Mutating a nanobody against a putative pre-16S rRNA nuclease

A glutamate projects from a helix of the target, a putative pre-16S rRNA nuclease from Gammaproteobacteria, and meets both CDR1 and CDR2 of the starting nanobody. Hydrophobic side chains surround it, and a nearby loop offers an arginine and a histidine. All structures and binding effects here are computed, not measured, and may be mistaken.

Target sequence: MSDTYLGFDAGAKRLGIAVGEAITGHARALSVLDCDQGIPDWPALESLIREWRPRALIVGIPRHADGSASHSTRLAERFAGELARRTGCSVHRIDEHLSSHEARSELRGRGHPAKVIDAEAARIILETWLSEQSP

Starting nanobody: QVQLQESGGGLVQPGGSLRLSCAASGSLSSFNILGWYRQAPGKQREQVATIATGDLTLYADSVKGRFTISRDNAKNTVYLQMNSLKPEDTAVYYCNAVRMPSPRRYTESWGQGTQVTVSS

Folding the sequences together gives this model.
């Protein structure tokens, strides 16, 4: 049984991807795929998932502080549903605060590359989920 | 506070090589994103090379295949190996480190810069 997990930061323009292990509780930034209005290159993503053979897939779901949905919420939920349908893998959702997008926008405005930021966001999402699975 | 100090800059002929080092006063392993940036006179500072956790790297198109970023966490040092240097690479090179303790927060540290001059 695989101990490997993949984490995702799904956005309109980019999909951040991270990989981690439950035994260590650690994740690392893996890659970023370009998206067209929230739609990634599915063949490339499916190939990556087949390569890593993860036990489960973790998707960050951004929400307002009061729990209400935004456009980003709906985009992430659509991605999670398609991911489950196409891969047959277990898909878990973890809530994230919409203010995380503000911090990342600030980093991009300071000249940091969006792809590295988004991959790190996916790593943090996955690592958070892994930490919640500990007894 | 982590302080960053660049070294290894200098004058080099086109086609030559330099290795920049960025020494940190504290642990680099606590930082999520490490990078090299450069600024030529009269221009905006631009990203050159970035390395994330798990050693995911991203390079500016103008340096791909010529520059390599790496880190040695045991020595708290980030490196930039610059090969096949061109006059267009002339700039002050800055080291940068970003800590992201959560998706909503970050802190950032910059070095003071080291001059690289490529001239025939």
């Amino acid at each position: 049984m695989s101990d490997t997990y993949l984490g995702f930061d799904a956005g309109a323009k980019r999909l951040g991807i991270a990989v981690g292990e439950a035994i260590t509780g650690h994740a690392r930034a893996l890659s970023v795929l370009d998206c067209d209005q929230g739609i990634p290159d599915w063949p490339a993503l499916e190939s990556l998932i087949r390569e890593w053979r993860p036990r489960a897939l973790i998707v960050g779901i951004p929400r307002h502080a009061d729990g209400s949905a935004s456009h980003s919420t709906r985009l992430a939920e659509r991605f999670a549903g398609e991911l489950a349908r196409r891969t047959g893998c277990s898909v878990h959702r973890i809530d994230e605060h919409l203010s995380s997008h503000e911090a990342r926008s600030e980093l991009r405005g300071r000249g940091h590359p969006a792809k590295v930021i988004d991959a790190e966001a996916a790593r943090i999402i996955l690592e958070t989920w892994l930490s919640e699975q500990s007894p | 506070q982590v302080q960053l100090q660049e070294s290894g800059g200098g004058l080099v002929q086109p086609g030559g090589s330099l290795r920049l080092s960025c020494a940190a006063s504290g642990s680099l392993s606590s930082f999520n994103i490490l990078g090299w940036y450069r600024q030529a006179p009269g221009k905006q500072r631009e990203q050159v090379a970035t390395i994330a956790t798990g050693d995911l790297t991203l390079y500016a198109d103008s340096v791909k295949g010529r520059f390599t970023i790496s880190r040695d966490n045991a020595k708290n040092t980030v490196y930039l190996q610059m090969n096949s240097l061109k006059p267009e690479d002339t700039a002050v090179y800055y080291c940068n480190a970003v800590r992201m303790p959560s998706p909503r927060r970050y802190t950032e540290s910059w070095g003071q810069g080291t001059q690289v001059t490529v001239s025939s």

Numbering runs sequentially along each chain and follows no antibody scheme. Mutations always belong to the binder. Each candidate is built on, and compared with, the working design, meaning the best so far.

1. Here A52->G and Y106->F are examined. In CDR2, A52 rests against target E120; in CDR3, Y106 hydrogen-bonds to target E106 and lies along L107 and R110. Predicted binding is essentially unaffected, and the starting design stays. G52 only grazes the target, while F106 loses the hydrogen bond but keeps the ring contacts and adds target A103. The hydroxyl therefore seems dispensable.

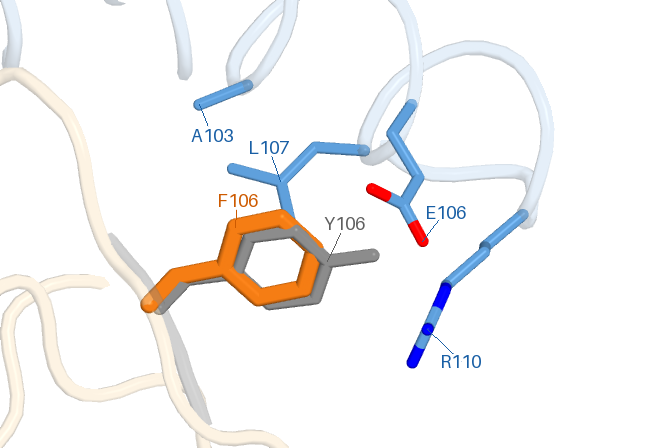
Y106->F beside target A103, E106, L107 and R110, with the old side chain gray, the new one orange and target residues blue. Throughout, dashed lines are the polar contacts of just the one model drawn; some don't hold up in repeat predictions, and the text doesn't count them.

2. The mutations are N32->L in CDR1, where the amide hydrogen-bonds to target E120, and G54->T in CDR2, where glycine skims target R28 and A29. Predicted binding worsens greatly, and both are dropped. The complex cannot be modelled reliably. Leucine cannot hydrogen-bond to the carboxylate, and threonine may strain a backbone suited to glycine, so either could be responsible.

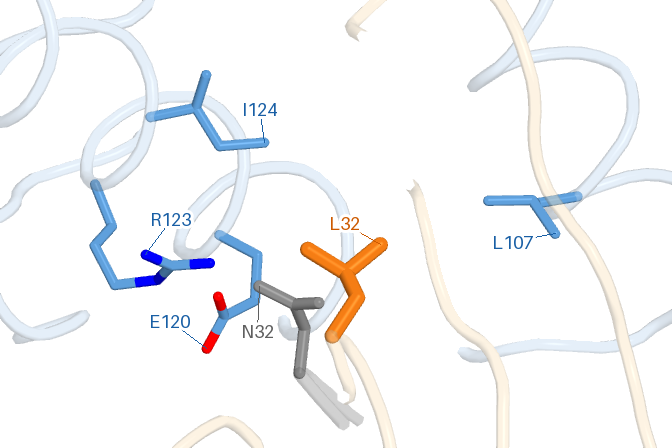
N32->L near target L107, E120, R123 and I124.

3. This candidate combines T53->V and R104->M. Binder T53 hydrogen-bonds to target E120 and touches R123, while binder R104, in CDR3, lies against target H97, S99 and S100. The variant is predicted to be roughly affinity-neutral and is not adopted. V53 retains only R123, and M104 keeps H97 and S100. Surprisingly, losing the bonds from position 53 to E120 has no evident net cost.

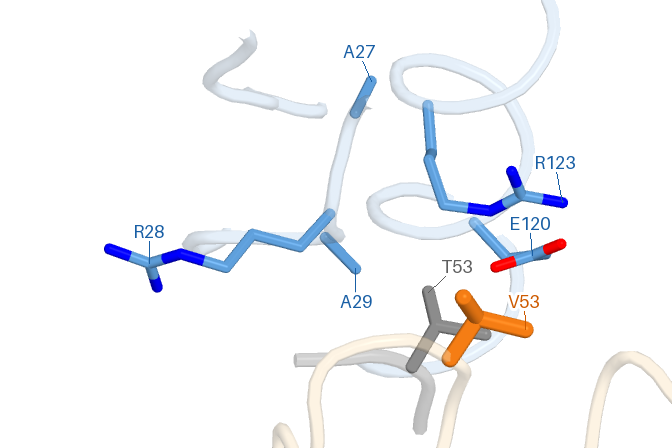
T53->V among target A27, R28, A29, E120 and R123.

4. Here N32->I and A52->L are examined, replacing a hydrogen-bond donor and a small side chain that both touch target E120. Predicted binding is greatly diminished, and the pair is discarded. Again no dependable arrangement of the complex emerges. Both candidates that remove the N32 amide have fared this way, which casts suspicion on that loss and leaves the effect of L52 unknown.

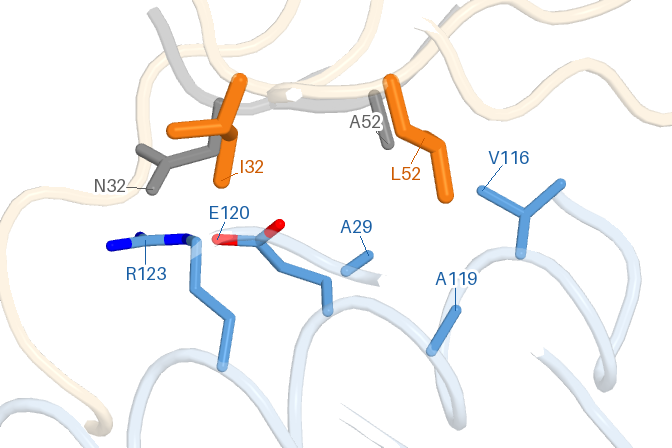
A52->L and N32->I near target A29, V116, A119, E120 and R123.

5. Next is N96->R, at the base of CDR3, where asparagine only brushes target H112. Predicted binding worsens, and N96 stays. The arginine hydrogen-bonds to H112 and the backbone of target R110, but brings its positive charge close to that of R110. Binder Y37 also stops resting on H112, and A52 and T53 loosen against E120. Repulsion and displacement probably outweigh the new bonds.

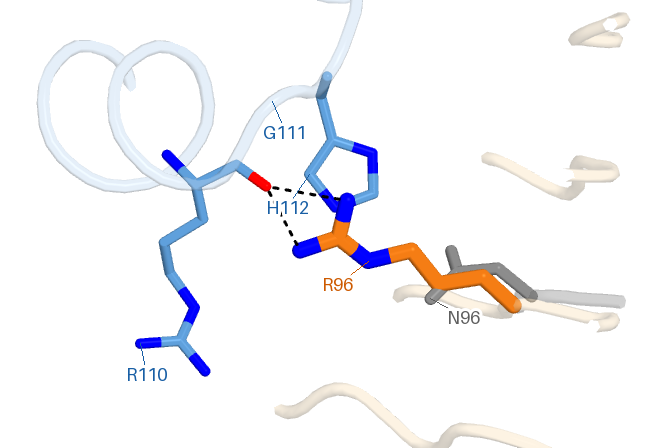
N96->R beside target R110, G111 and H112.

6. This candidate carries G54->L, at the glycine bordering target R28 and A29, and R105->S, at a CDR3 residue with no lasting target contact. The variant is predicted to reduce affinity and is set aside. L54 reaches R28 and S105 grazes target A103, but binder T53 no longer nestles against E120. A side chain at 54 may disturb CDR2, although its effect is not isolated.

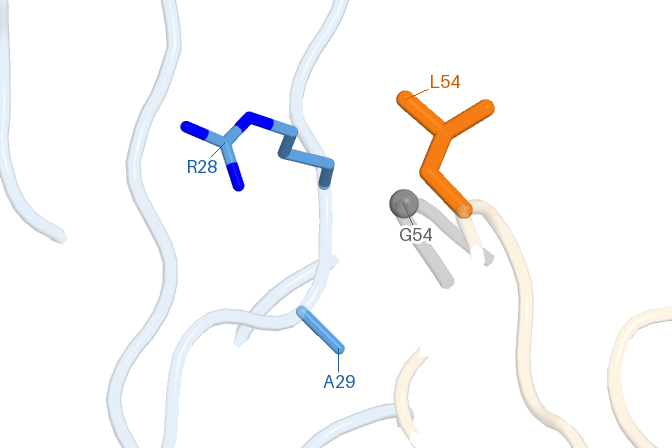
G54->L next to target R28 and A29.

7. Here L58->F is examined, at a CDR2 leucine touching target P113 and V116. Predicted binding is enhanced, and this becomes the working design. The phenylalanine keeps V116 and trades P113 for target V32 and K115. Its broad ring probably covers the valines and the hydrocarbon part of the lysine more fully than leucine can.

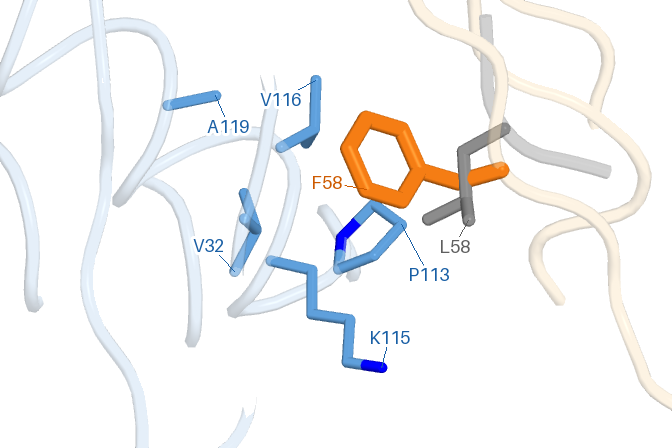
L58->F amid target V32, P113, K115, V116 and A119.

8. The mutations are G54->E, beside target R28, and M100->F in CDR3, where methionine contacts target L107 and I124 and its backbone hydrogen-bonds to R123. Predicted binding worsens, so neither is kept. E54 touches R28 without forming a salt bridge. F100 retains the hydrophobic partners but loses the backbone bond, and binder L56 leaves target L30. The rigid ring may fit less well, or losing glycine may again be costly.

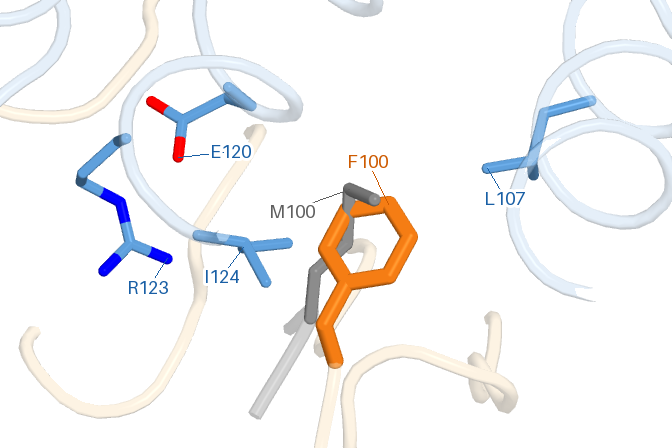
M100->F with target L107, E120, R123 and I124.

9. This candidate pairs T53->L with R104->L. In the working design, T53 hydrogen-bonds to target E120 and the A29 backbone and touches R28 and R123; binder R104 meets target S99 and S100. The variant is predicted to lower affinity and is dropped. L53 keeps R123 and a backbone bond to A29 but loses R28 and E120, while L104 adds target H97. Valine also lost E120 without a net penalty, so leucine's bulk or the change at 104 may matter more.

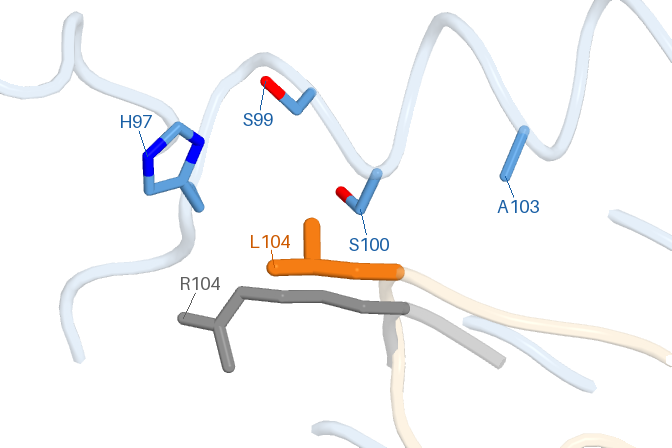
R104->L near target H97, S99, S100 and A103.

10. Here S102->L and E108->Y are examined, both in CDR3. S102 skims target I124, while E108 forms a salt bridge with target R110 and a hydrogen bond with H112. Predicted binding is sharply diminished, and both are discarded. L102 finds no stable partner. Y108 hydrogen-bonds to R110 but offers no opposite charge and loses H112, a plausible source of the decline.

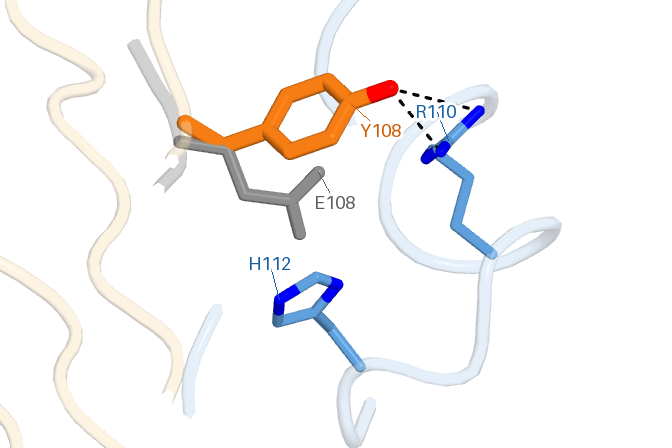
E108->Y facing target R110 and H112.

11. The mutations are T50->I, where the CDR2 threonine touches target V116, and R104->N, where the arginine lies along target S99 and S100. Predicted binding worsens, and the working design stands. I50 adds target P113, whereas the shorter N104 keeps only S99. Reduced reach at 104 or crowding at 50 could contribute, but the contacts do not settle it.

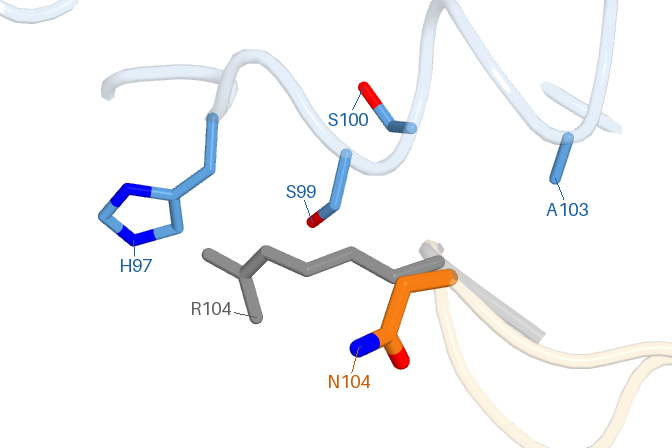
R104->N near target H97, S99, S100 and A103.

12. This candidate combines T53->S, at the threonine bonded to target A29 and E120, with S102->G, at the serine skimming target I124. The variant is predicted to enhance affinity and becomes the working design. S53 preserves those hydrogen bonds while giving up close contact with R123, and G102 still just brushes I124. With no contact gained, the benefit may come from relieved crowding or an easier loop conformation at either position.

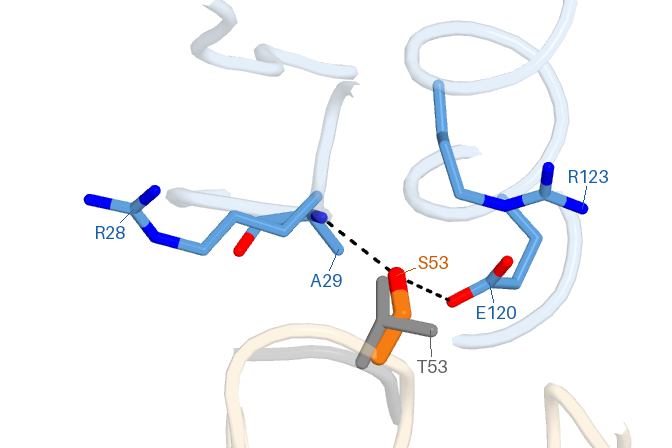
T53->S among target R28, A29, E120 and R123.

13. Here N32->Y, N96->H, G102->Y and P103->Y are examined. N32 touches target E120, N96 grazes H112, and binder G102 and P103 lie by I124. Predicted binding is greatly diminished, and all are dropped. H96 and Y102 settle against H112 and I124, but Y32 loses E120 and Y103 only skims target S99 and S100. Binder F58 also leaves target V32 and K115, suggesting that the combined bulk shifts the whole nanobody.

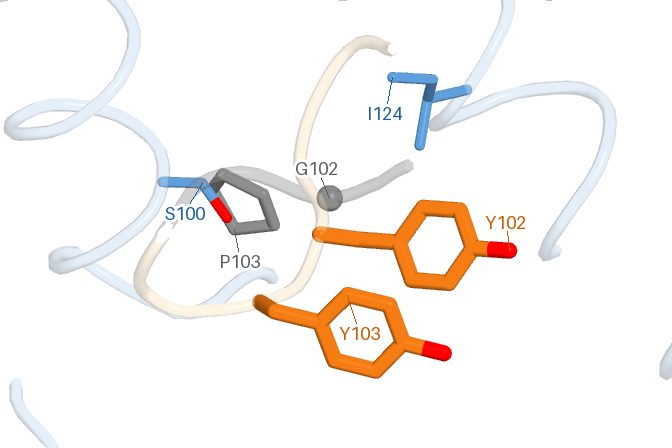
P103->Y and G102->Y near target S100 and I124, with the old binder laid onto the new pose.

14. The mutations are I33->T in CDR1, where isoleucine touches target V116 and E120, and Y106->M, where tyrosine lies on target A103 and L107 and hydrogen-bonds to E106. Predicted binding worsens, and neither is retained. T33 loses V116; M106 loses the hydrogen bond and A103 but reaches R110. Since phenylalanine did without that bond, reduced hydrophobic cover of V116 or A103 is the likelier cause.

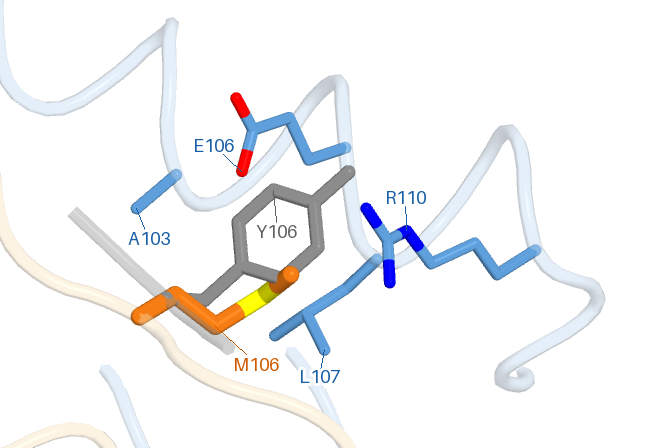
Y106->M beside target A103, E106, L107 and R110.

15. This candidate carries only E108->V, replacing the glutamate paired with target R110 and H112. The variant is predicted to reduce affinity, so E108 stays. Valine makes only faint contact with target L107, R110 and H112, without a salt bridge or hydrogen bond. This isolated mutation supports the inference that the position needs a carboxylate.

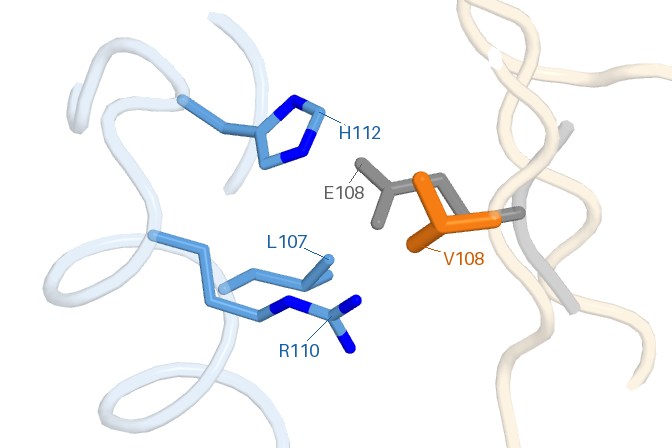
E108->V near target L107, R110 and H112.

16. Here L56->I is examined, at a CDR2 leucine lying on target L30 and S31. Predicted binding is about unchanged, and leucine is kept. Isoleucine holds both contacts and adds A29, while binder P103 gains a backbone hydrogen bond to target A103. This stretch of strand seems to accept either similarly sized aliphatic side chain.

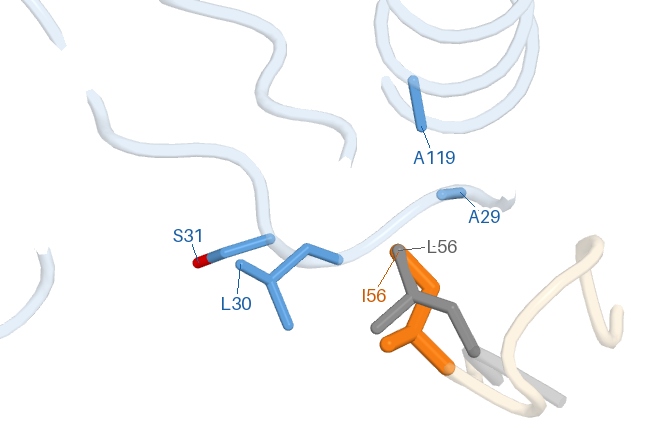
L56->I against target A29, L30, S31 and A119.

17. The mutations are I33->M, A52->L, P101->R and Y106->P. I33 touches target V116 and E120, A52 grazes both, P101 in CDR3 has no persistent partner, and Y106 meets target A103, E106 and L107. Predicted binding improves, giving a new working design. M33 spans H112 and V116, L52 presses against E120, R101 brushes I124, and P106 keeps A103 and L107. Binder N32 regains its hydrogen bond to E120 and F58 reaches target A119, although S53 loses its bond to A29 and its backbone bond to E120. Closer hydrophobic fit may explain the gain, but no single mutation can be credited. L52, previously tried alongside N32->I, is evidently tolerated in this setting.

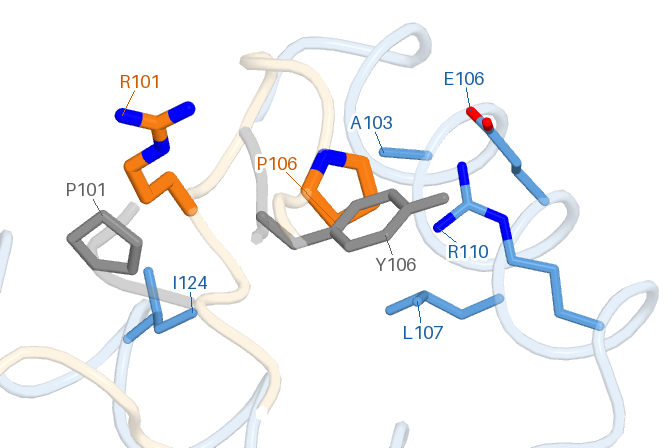
Y106->P and P101->R near target A103, E106, L107, R110 and I124.

18. This candidate pairs L56->Y, at the leucine on target A29 and L30, with N96->Q, at the asparagine grazing target H112. The variant is predicted to reduce affinity greatly and is discarded. Y56 reaches target A119 and Q96 hydrogen-bonds to H112, but binder F58 loses target V32 and A119, and Y37 no longer rests on H112. Both larger residues may be displacing useful neighbors.

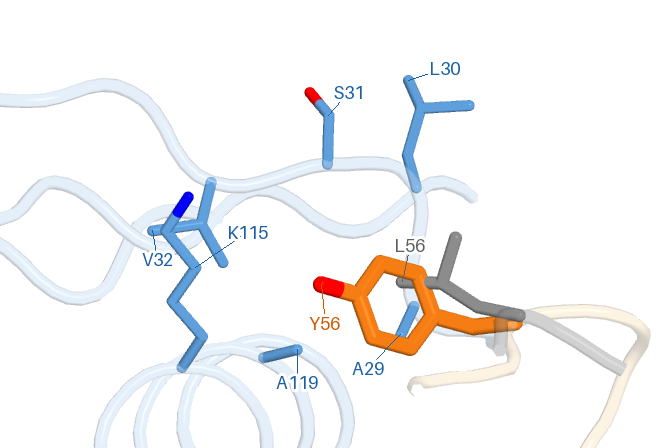
L56->Y among target A29, L30, S31, V32, K115 and A119.

The best design overall is candidate 17, carrying I33->M, A52->L, T53->S, L58->F, P101->R, S102->G and Y106->P. It is predicted to bind far better than the start, with a confidently modelled interface.

Final nanobody: QVQLQESGGGLVQPGGSLRLSCAASGSLSSFNMLGWYRQAPGKQREQVATILSGDLTFYADSVKGRFTISRDNAKNTVYLQMNSLKPEDTAVYYCNAVRMRGPRRPTESWGQGTQVTVSS

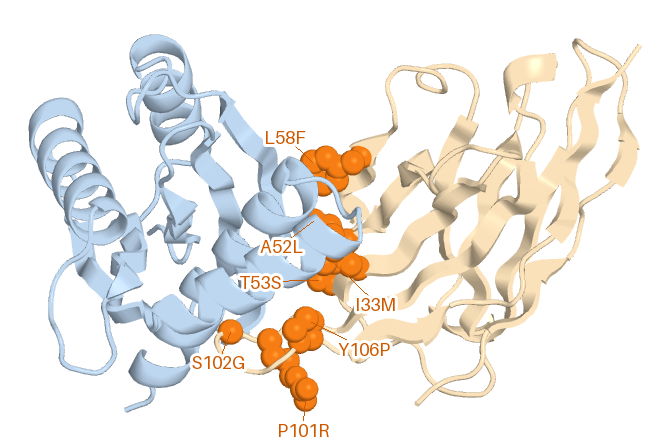
The whole final complex, with the target pale blue, the binder pale orange and side chains that differ from the start as orange spheres.

Against this target, the predictions favor polar anchors around a hydrophobic center. Binder N32 supplies an amide to target E120, and binder E108 a carboxylate to R110 and H112, with framework Y37 also bonding to H112. The best-supported gain is an aromatic ring at binder position 58, covering target V32, K115, V116 and A119. Hydrophobic side chains complete the surface: M33 on target V116, L52 beside E120, leucine or isoleucine at 56 along the strand, and V98, M100 and P106 around target L107.

The predictions also favor small residues at binder positions 53, 54 and 102 and asparagine at 96, though most of that evidence comes from combined mutations. They argue against removing the N32 amide or the E108 charge, placing arginine at 96 beside target R110, and adding bulk that gains a contact by displacing a neighbor.